# An antibody Fv at the surface of a RelE/ParE family toxin

The surface covered by the binder in this study ran across β-strands, neighbouring helices and loops of a type II toxin-antitoxin system RelE/ParE family toxin from Methanosarcinales. Like many protein surfaces, it mixed nonpolar side chains with acidic and basic ones. Every effect on binding described here, like every structure, was predicted by computation and not measured.

Target sequence: MSFDVLVLPELFDRIPSELKQHIKSAIKELNDPFPGSGGNKKEIKGAGKVSYRLRVGNFRIFYNVDKDEKKVYVFDILTAEQAHKKYGRL

Starting Fv: VH: EVQLVESGGGLVQPGGSLRLSCAASGFTFSDYSMNWVRQAPGKGLEWVGQIKNFLNIYTTHYAESVKGRFTISRDDSKNSLYLQMNSLKTEDTAVYYCARAYLGTTISIDYWGQGTTVTVSS VL: DIVMTQTPLSLSVTPGQPASISCKSSQSVLFKGRGNALNWVLQKPGQSPQRLIYEASNRASGVPDRFSGSGSGTDFTLKISRVEAEDVGVYYCMQDIRLPTFGQGTKLEIK

Structure prediction before any mutation:
Amino acid sequence: MSFDVLVLPELFDRIPSELKQHIKSAIKELNDPFPGSGGNKKEIKGAGKVSYRLRVGNFRIFYNVDKDEKKVYVFDILTAEQAHKKYGRL
Amino acid sequence: EVQLVESGGGLVQPGGSLRLSCAASGFTFSDYSMNWVRQAPGKGLEWVGQIKNFLNIYTTHYAESVKGRFTISRDDSKNSLYLQMNSLKTEDTAVYYCARAYLGTTISIDYWGQGTTVTVSS
Amino acid sequence: DIVMTQTPLSLSVTPGQPASISCKSSQSVLFKGRGNALNWVLQKPGQSPQRLIYEASNRASGVPDRFSGSGSGTDFTLKISRVEAEDVGVYYCMQDIRLPTFGQGTKLEIK
């Protein structure tokens, strides 16, 4: 069963306009949110919470998964540099 | 400025059909799931149905009271939401609101239109 | 379907006094990874509905800070610290963890 993907609209405001469609298309892949063999999706554990990261070129897309409601919540879209500053090495 | 403007309401006989439109402006329409919500005279708010955004492949969902009679559609190139209402009943009499949800599926409705009135009467 | 039950259904308040409205859901509205999918909506007389509170406790843009939301899981409260004449209308709670459903509404009036 595919997952519904929720993204706060303001997260797109800081993405260069020429990259927005590429990022939106990549986020659509989160209807299958779990890591596979390709490495673009990665589980991130910390403080008793499991989060995930999708790599799209220089961008990192951070999300949580609710398996029971079949929903994905994207809570951050950052460049690799911004992600390192905000969340440390992941 | 976000605007949602409904149109197409009117008087219709039981068993008839009516098509409502909602014109959207001030935001990237394809990014948002859209809802229809109605309010019968003197009554509370009742969710009618939803069409999801581009990211969630435009799937539709309906309240049980309208399932099989109402069809929600959208045209992202025209920034427009539609409600096709068939086999209308007197209990469908209401003000119909177009309502925006933010990206994803059902999430807080953040903007409402002014409504369009549908009266189903002999 | 998740049933939303509001109490009271009608409330008459002297200006400047506090008001409190309860909303209970038949199932948890906690969306894992986001928070409670619980919203408060106000419909002023003759107007379209407008969002007041989202995710149980976040005020929508332009909503005065005398409005506050609290609660979790199945039990939620909207508080108005000092009711003003412009606050009259019908208040609805609404869940959107699944297909949306609304409470019955609470009519707020000024004494």
């Amino acid at each position: 069963m595919s997952f519904d993907v929720l993204v706060l609209p303001e997260l797109f405001d800081r993405i260069p306009s020429e990259l927005k469609q590429h990022i939106k298309s990549a986020i659509k892949e989160l209807n299958d949110p779990f890591p596979g063999s390709g490495g673009n999706k990665k589980e991130i554990k910390g403080a008793g919470k499991v989060s995930y990261r999708l790599r799209v070129g220089n961008f990192r897309i951070f999300y949580n998964v609710d398996k029971d409601e079949k929903k994905v919540y994207v809570f951050d879209i950052l460049t690799a540099e911004q992600a390192h500053k905000k969340y440390g090495r992941l | 400025e976000v605007q949602l403007v409904e149109s197409g309401g009117g008087l219709v006989q039981p068993g008839g059909s009516l098509r409502l439109s909602c014109a959207a402006s001030g935001f990237t329409f394809s990014d948002y799931s859209m809802n229809w919500v109605r309010q019968a005279p003197g009554k509370g708010l009742e969710w009618v149905g939803q069409i999801k955004n581009f990211l969630n492949i435009y799937t539709t969902h309906y309240a049980e009271s309208v399932k099989g009679r109402f069809t929600i559609s959208r045209d992202d190139s025209k920034n427009s939401l539609y409600l096709q209402m068939n086999s209308l009943k007197t209990e469908d009499t209401a003000v119909y609101y177009c309502a925006r949800a933010y990206l994803g599926t059902t999430i807080s409705i953040d903007y409402w239109g002014q409504g369009t009135t549908v009266t189903v009467s002999s | 379907d998740i049933v939303m039950t509001q109490t009271p259904l009608s409330l008459s308040v002297t200006p400047g006094q506090p008001a409190s409205i309860s909303c209970k859901s038949s199932q948890s509205v906690l969306f894992k990874g986001r928070g409670n999918a619980l919203n408060w909506v106000l419909q002023k007389p003759g107007q379209s509905p407008q969002r007041l509170i989202y995710e149980a406790s976040n005020r929508a843009s332009g909503v005065p800070d005398r409005f506050s939301g609290s609660g979790s899981g199945t039990d939620f409260t909207l508080k108005i610290s000092r009711v003003e004449a412009e606050d009259v209308g019908v208040y609805y709670c609404m869940q959107d963890i699944r297909l949306p459903t609304f409470g019955q509404g609470t009519k707020l009036e000024i004494k």

Residues are numbered sequentially along each chain, without an antibody numbering scheme. Each trial made one substitution in the parent sequence, meaning the best design up to that point, and was compared with it. The starting Fv could not be placed reliably on the toxin, so its contacts were unknown.

## The VH loops

Trial 1 put tyrosine in place of VH Asn56, a CDR-H2 residue with no assignable partner. The variant ranked lower. Its position on the toxin was also uncertain, so no contact explained the cost of trading a small amide for a large aromatic ring.

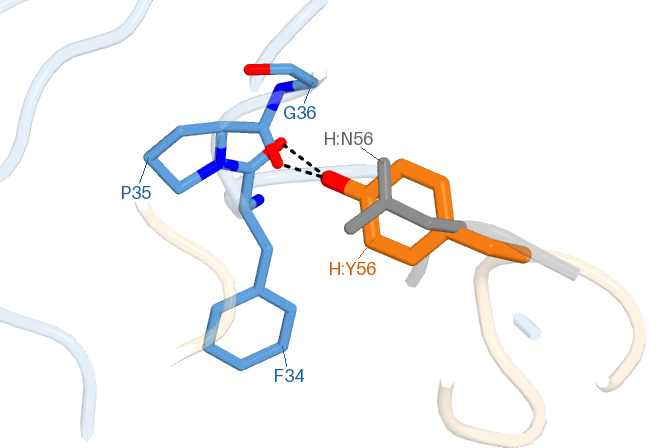
Tyrosine (orange) in place of VH Asn56 (gray), with target Phe34, Pro35 and Gly36 (blue) and the old binder superimposed on the new pose. In every panel, a dashed line is a polar contact in that particular model; the text counts only contacts that most of the models share.

Trial 2 moved to CDR-H3, with tryptophan in place of VH Leu103, whose contacts were unknown. Predicted binding was essentially unchanged, and leucine stayed. The complex remained poorly defined, and the extra hydrophobic surface brought no evident benefit.

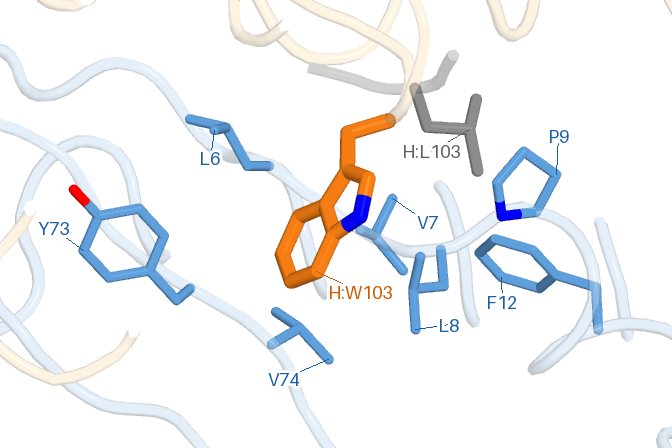
Tryptophan in place of VH Leu103, with target Leu6, Val7, Leu8, Pro9, Phe12, Tyr73 and Val74.

In trial 3, glutamine stood in place of VH Asp31, a CDR-H1 residue with no established contact. The substitution was predicted to be harmful. No dependable pose emerged, although either the loss of negative charge or the longer side chain could have been responsible.

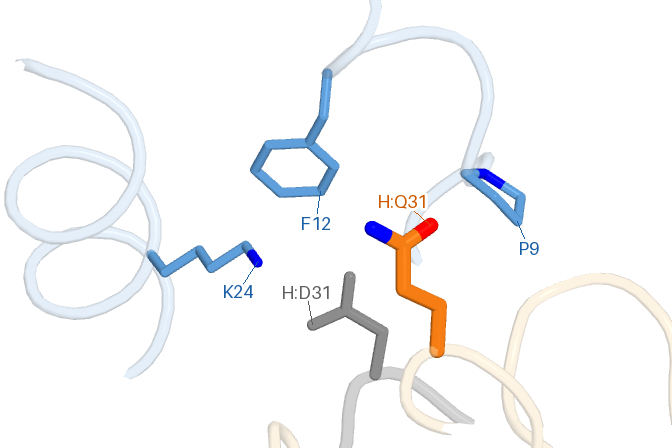
Glutamine in place of VH Asp31, with target Pro9, Phe12 and Lys24.

Trial 4 tested glutamate in place of the same VH Asp31, keeping the charge while adding a methylene group. Predicted binding was reduced, and the contacts again could not be resolved. Together with the glutamine result, this suggested that charge alone was insufficient and that the short reach of aspartate mattered.

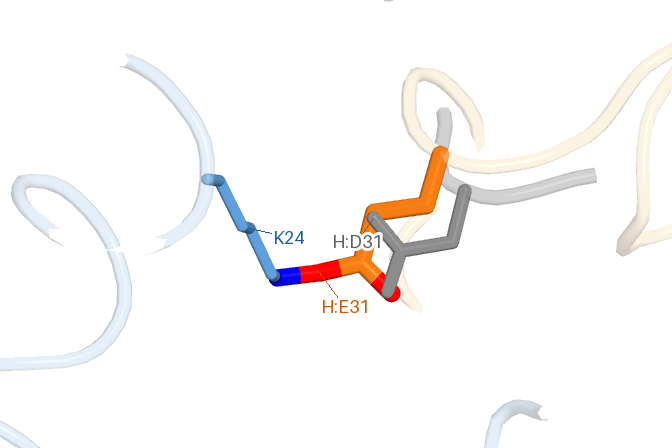
Glutamate in place of VH Asp31, with target Lys24.

## The first VL loop

Trial 5 introduced tyrosine in place of VL Phe31, whose surroundings in the complex were undefined. The substitution was predicted to be tolerated, with no clear gain, and was not kept. The tyrosine lay against target Lys71 and Tyr73, but these contacts apparently offered no advantage over the parent sequence.

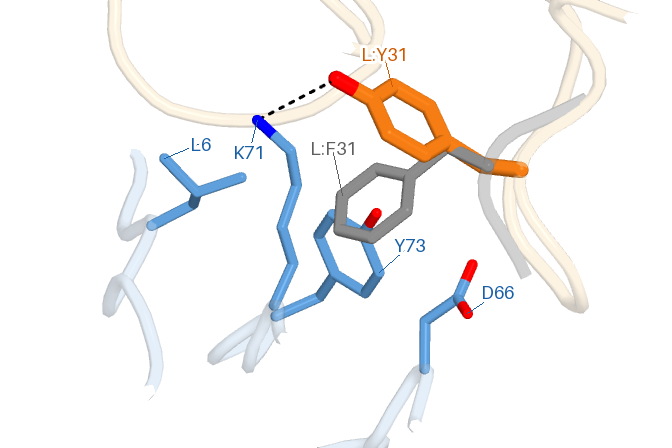
Tyrosine in place of VL Phe31, with target Leu6, Asp66, Lys71 and Tyr73.

Trial 6 removed that side chain altogether, with glycine in place of VL Phe31. This variant ranked about level with the parent sequence, which retained phenylalanine. It had no reliable pose, but the indifference to both an added hydroxyl and a missing ring implied that the position contributed little in this background.

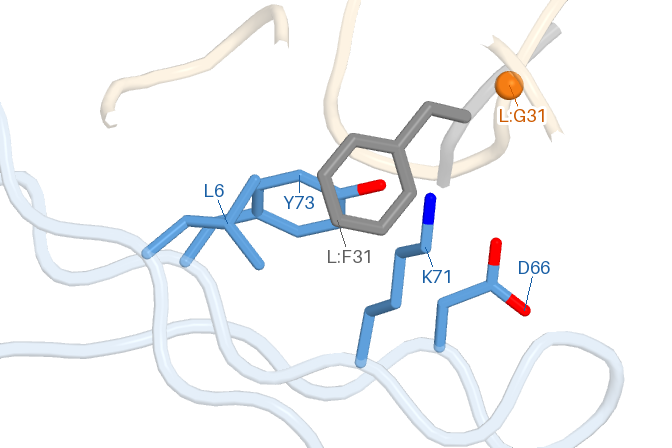
Glycine in place of VL Phe31, with target Leu6, Asp66, Lys71 and Tyr73.

## CDR-H1 and CDR-H2

Trial 7 placed tryptophan at VH Asp31, which still had no known partner. The change was predicted to be damaging, and the binding geometry stayed unresolved. An amide, a longer acid and a bulky aromatic had now all fallen short of aspartate, consistent with a preference for a compact carboxylate.

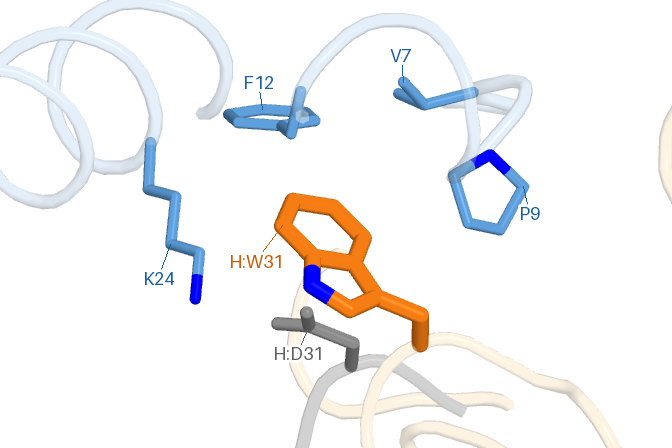
Tryptophan in place of VH Asp31, with target Val7, Pro9, Phe12 and Lys24.

Trial 8 used threonine in place of VH Phe54, a CDR-H2 residue whose contacts were undetermined. The variant ranked lower and could not be positioned with confidence. A small polar side chain may have been a poor replacement for a broad, wholly nonpolar ring.

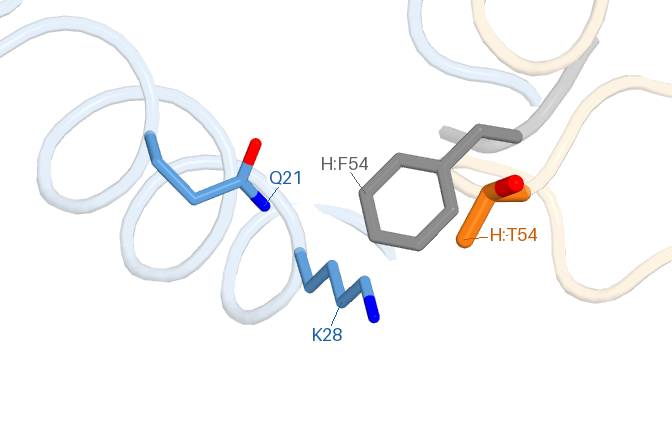
Threonine in place of VH Phe54, with target Gln21 and Lys28.

Trial 9 put methionine in place of VH Asn56, again with no original contacts to compare. Predicted binding was reduced, and the model was too uncertain to show why. Since flexible methionine and aromatic tyrosine both ranked below asparagine, its small size or its hydrogen-bonding amide probably mattered.

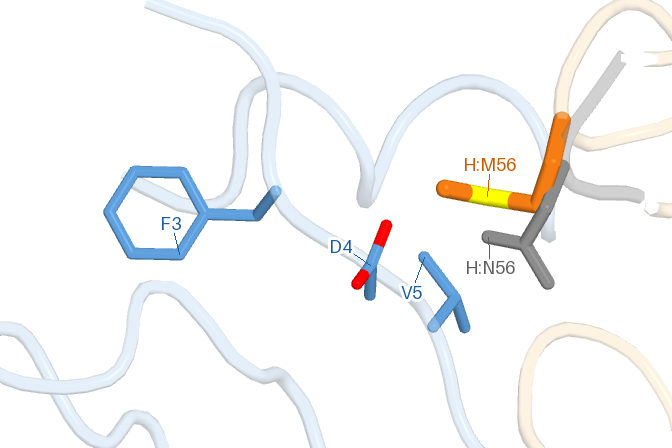
Methionine in place of VH Asn56, with target Phe3, Asp4 and Val5.

Trial 10 introduced tryptophan in place of VH Ser33, a CDR-H1 residue with no assignable contact. The variant ranked far higher and became the parent sequence. The Fv now had a defined pose, with the indole resting on target Asp4 and Leu6. Alternate side chains of a β-strand point the same way, so a broad ring can span such a pair where serine cannot. This packing plausibly anchored the Fv.

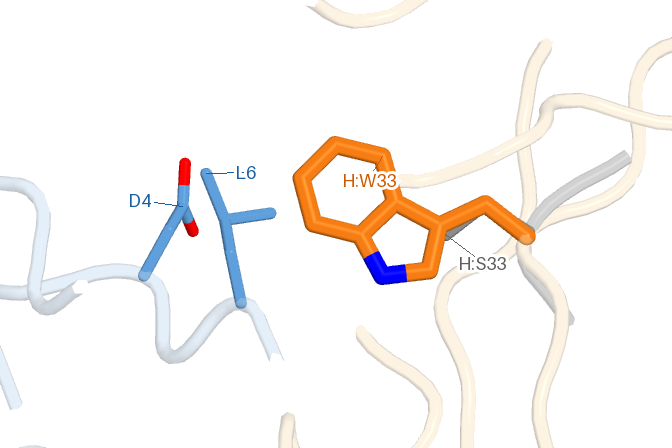
Tryptophan in place of VH Ser33, with target Asp4 and Leu6.

Trial 11 tested tyrosine in place of VH Asn53, which made no persistent contact with the toxin in the new parent sequence. Predicted binding was greatly reduced, and asparagine stayed. The Fv lost its well-defined placement, perhaps because CDR-H2, as it then stood, could not accommodate the ring without disturbing the interface.

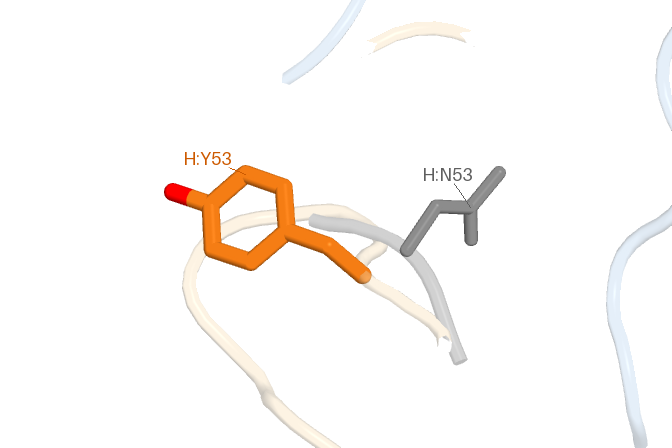
Tyrosine in place of VH Asn53, with the variant superimposed on the earlier design's pose and no target residue near enough to be drawn.

In trial 12, isoleucine stood in place of VH Tyr32, which had packed against target Pro9. The substitution was predicted to be harmful and was not retained. Isoleucine only grazed the proline. Flat aromatic faces pair well with proline rings, and a shorter, branched side chain probably could not reproduce that fit.

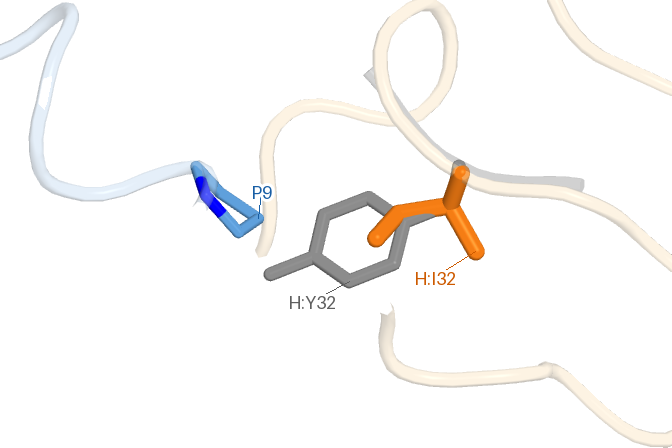
Isoleucine in place of VH Tyr32, with target Pro9.

## CDR-H2 between strand and helix

Trial 13 put aspartate in place of VH Ile57, which had leaned on Lys28 in a helix of the target. Predicted binding was improved, and the substitution joined VH Trp33 in the parent sequence. The aspartate formed a salt bridge with that lysine, complementing a charge that isoleucine could not.

Elsewhere, VH Tyr102 gained packing against target Glu10, while VL Arg34 came close to target Lys49, a potentially repulsive pairing. The salt bridge was the most direct explanation for the gain, though these wider shifts may have affected the balance.

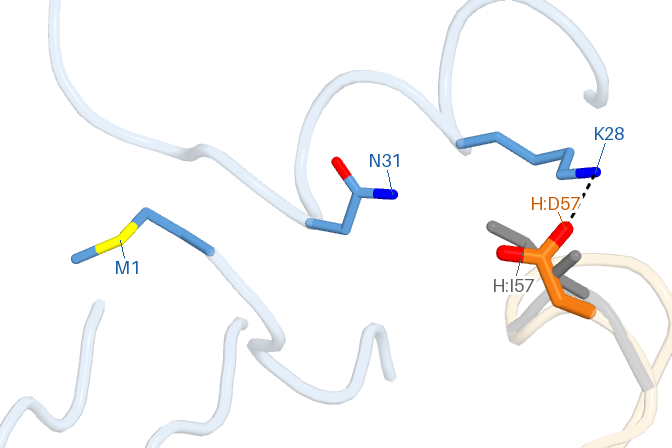
Aspartate in place of VH Ile57, with target Met1, Lys28 and Asn31.

Trial 14 returned to tyrosine in place of VH Asn53, which still lacked a stable partner on the toxin. This time the substitution was predicted to be advantageous, and it was carried forward. The tyrosine hydrogen-bonded to the backbone of target Val5 and Val7, probably reaching polar groups on the strand that were too distant for asparagine.

The surrounding contacts also shifted. VH Asp31 gained a salt bridge with target Lys20, VH Lys52 settled against target Asp4, and VH Leu55 met target Val5. Packing was lost between VH Asn56 and target Val5, and between VL Phe31 and target Lys71.

The parent sequences of trials 11 and 14 differed only at VH position 57, so the effect of tyrosine depended on that residue. One possibility was that the salt bridge from VH Asp57 held the loop in a position where the ring could fit.

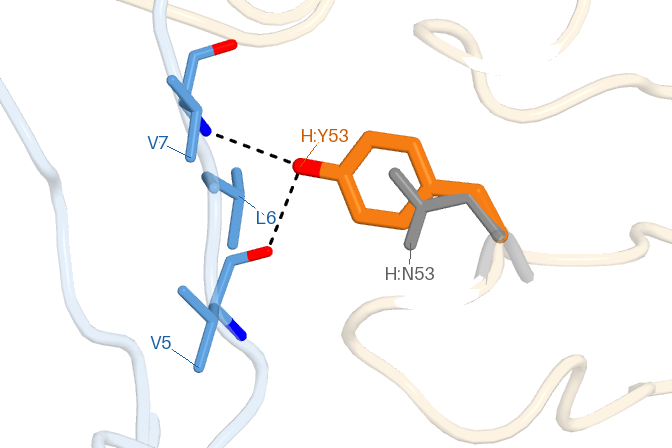
Tyrosine in place of VH Asn53, with target Val5, Leu6 and Val7.

Trial 15 introduced tyrosine in place of VH Phe54, whose ring lay across target Lys24 and Lys28. The variant ranked lower, and phenylalanine was kept. Tyrosine maintained the contact with Lys24 but not with Lys28. In addition, VH Leu55 lost its packing against target Val7 and Lys24, and VH Asp31 lost its salt bridge to target Lys20.

The hydrocarbon stems of lysines can form a seat for a nonpolar ring. Threonine had probably been too small to fill this one, while the hydroxyl of tyrosine may have displaced the ring and its neighbours.

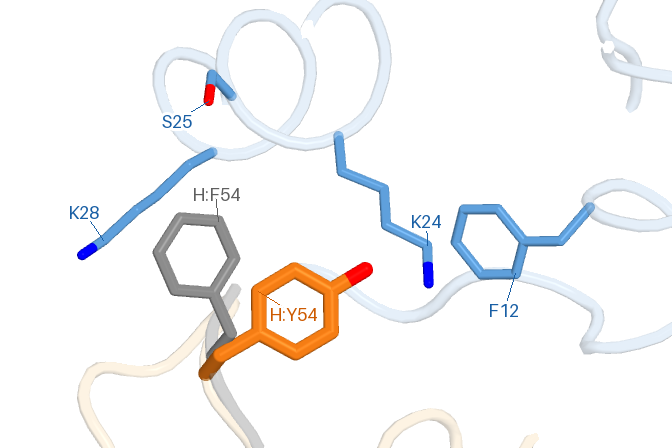
Tyrosine in place of VH Phe54, with target Phe12, Lys24, Ser25 and Lys28.

## The VL edge of the interface

Trial 16 tested aspartate in place of VL Gly33, which only brushed Lys49 in a loop of the target. The substitution was predicted to be harmless but gave no clear benefit, so glycine remained. Aspartate packed against the lysine without forming a salt bridge. Any attraction may have been offset by the cost of partly desolvating the carboxylate.

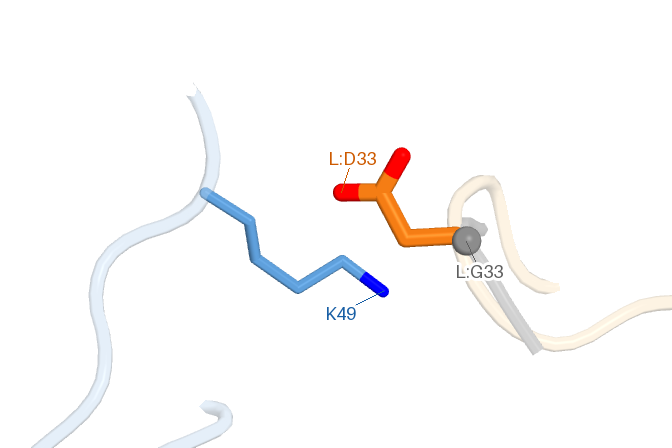
Aspartate in place of VL Gly33, with target Lys49.

## The interface as a whole

The best design was the one from trial 14, with tryptophan in place of VH Ser33, tyrosine in place of VH Asn53 and aspartate in place of VH Ile57. It ranked far higher than the starting Fv, and its interface was modelled with confidence.

Final Fv: VH: EVQLVESGGGLVQPGGSLRLSCAASGFTFSDYWMNWVRQAPGKGLEWVGQIKYFLNDYTTHYAESVKGRFTISRDDSKNSLYLQMNSLKTEDTAVYYCARAYLGTTISIDYWGQGTTVTVSS VL: DIVMTQTPLSLSVTPGQPASISCKSSQSVLFKGRGNALNWVLQKPGQSPQRLIYEASNRASGVPDRFSGSGSGTDFTLKISRVEAEDVGVYYCMQDIRLPTFGQGTKLEIK

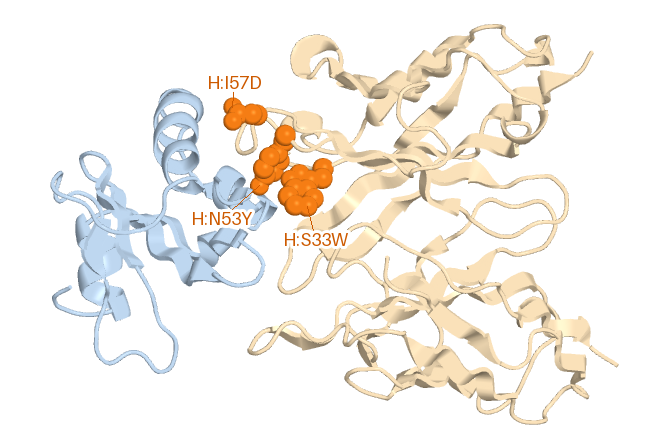
The whole final complex, with the target in pale blue, the binder in pale orange and the side chains that differ from the start as orange spheres.

The predictions favored an interface carried mainly by CDR-H1 and CDR-H2. Along the target strand, they called for a broad aromatic at VH position 33, where tryptophan covered target Asp4 and Leu6, the latter also touched by VH Leu103 and Ile107. The strand's backbone was met by hydrogen bonds from the small amide of VH Asn56 and from VH Tyr53, which was predicted to help only once VH Asp57 was present.

On the helices, the predictions favored short acids beside well-fitted nonpolar groups. VH Asp31 paired with target Lys20 and Lys24, and VH Asp57 with target Lys28. VH Phe54 and Leu55 lay against target Lys24 and Lys28, while the rings of VH Tyr32 and Tyr102 met target Pro9. VL Arg98 added a salt bridge to target Glu69, but the substitutions tried in CDR-L1, like extra bulk at VH position 103, left predicted binding about the same.

The changes to avoid, according to the predictions, were longer or uncharged side chains at VH Asp31, larger and less polar ones at VH Asn56, loss of the ring at VH Tyr32 or Phe54, a hydroxyl on the VH Phe54 ring, and tyrosine at VH position 53 while position 57 was still isoleucine.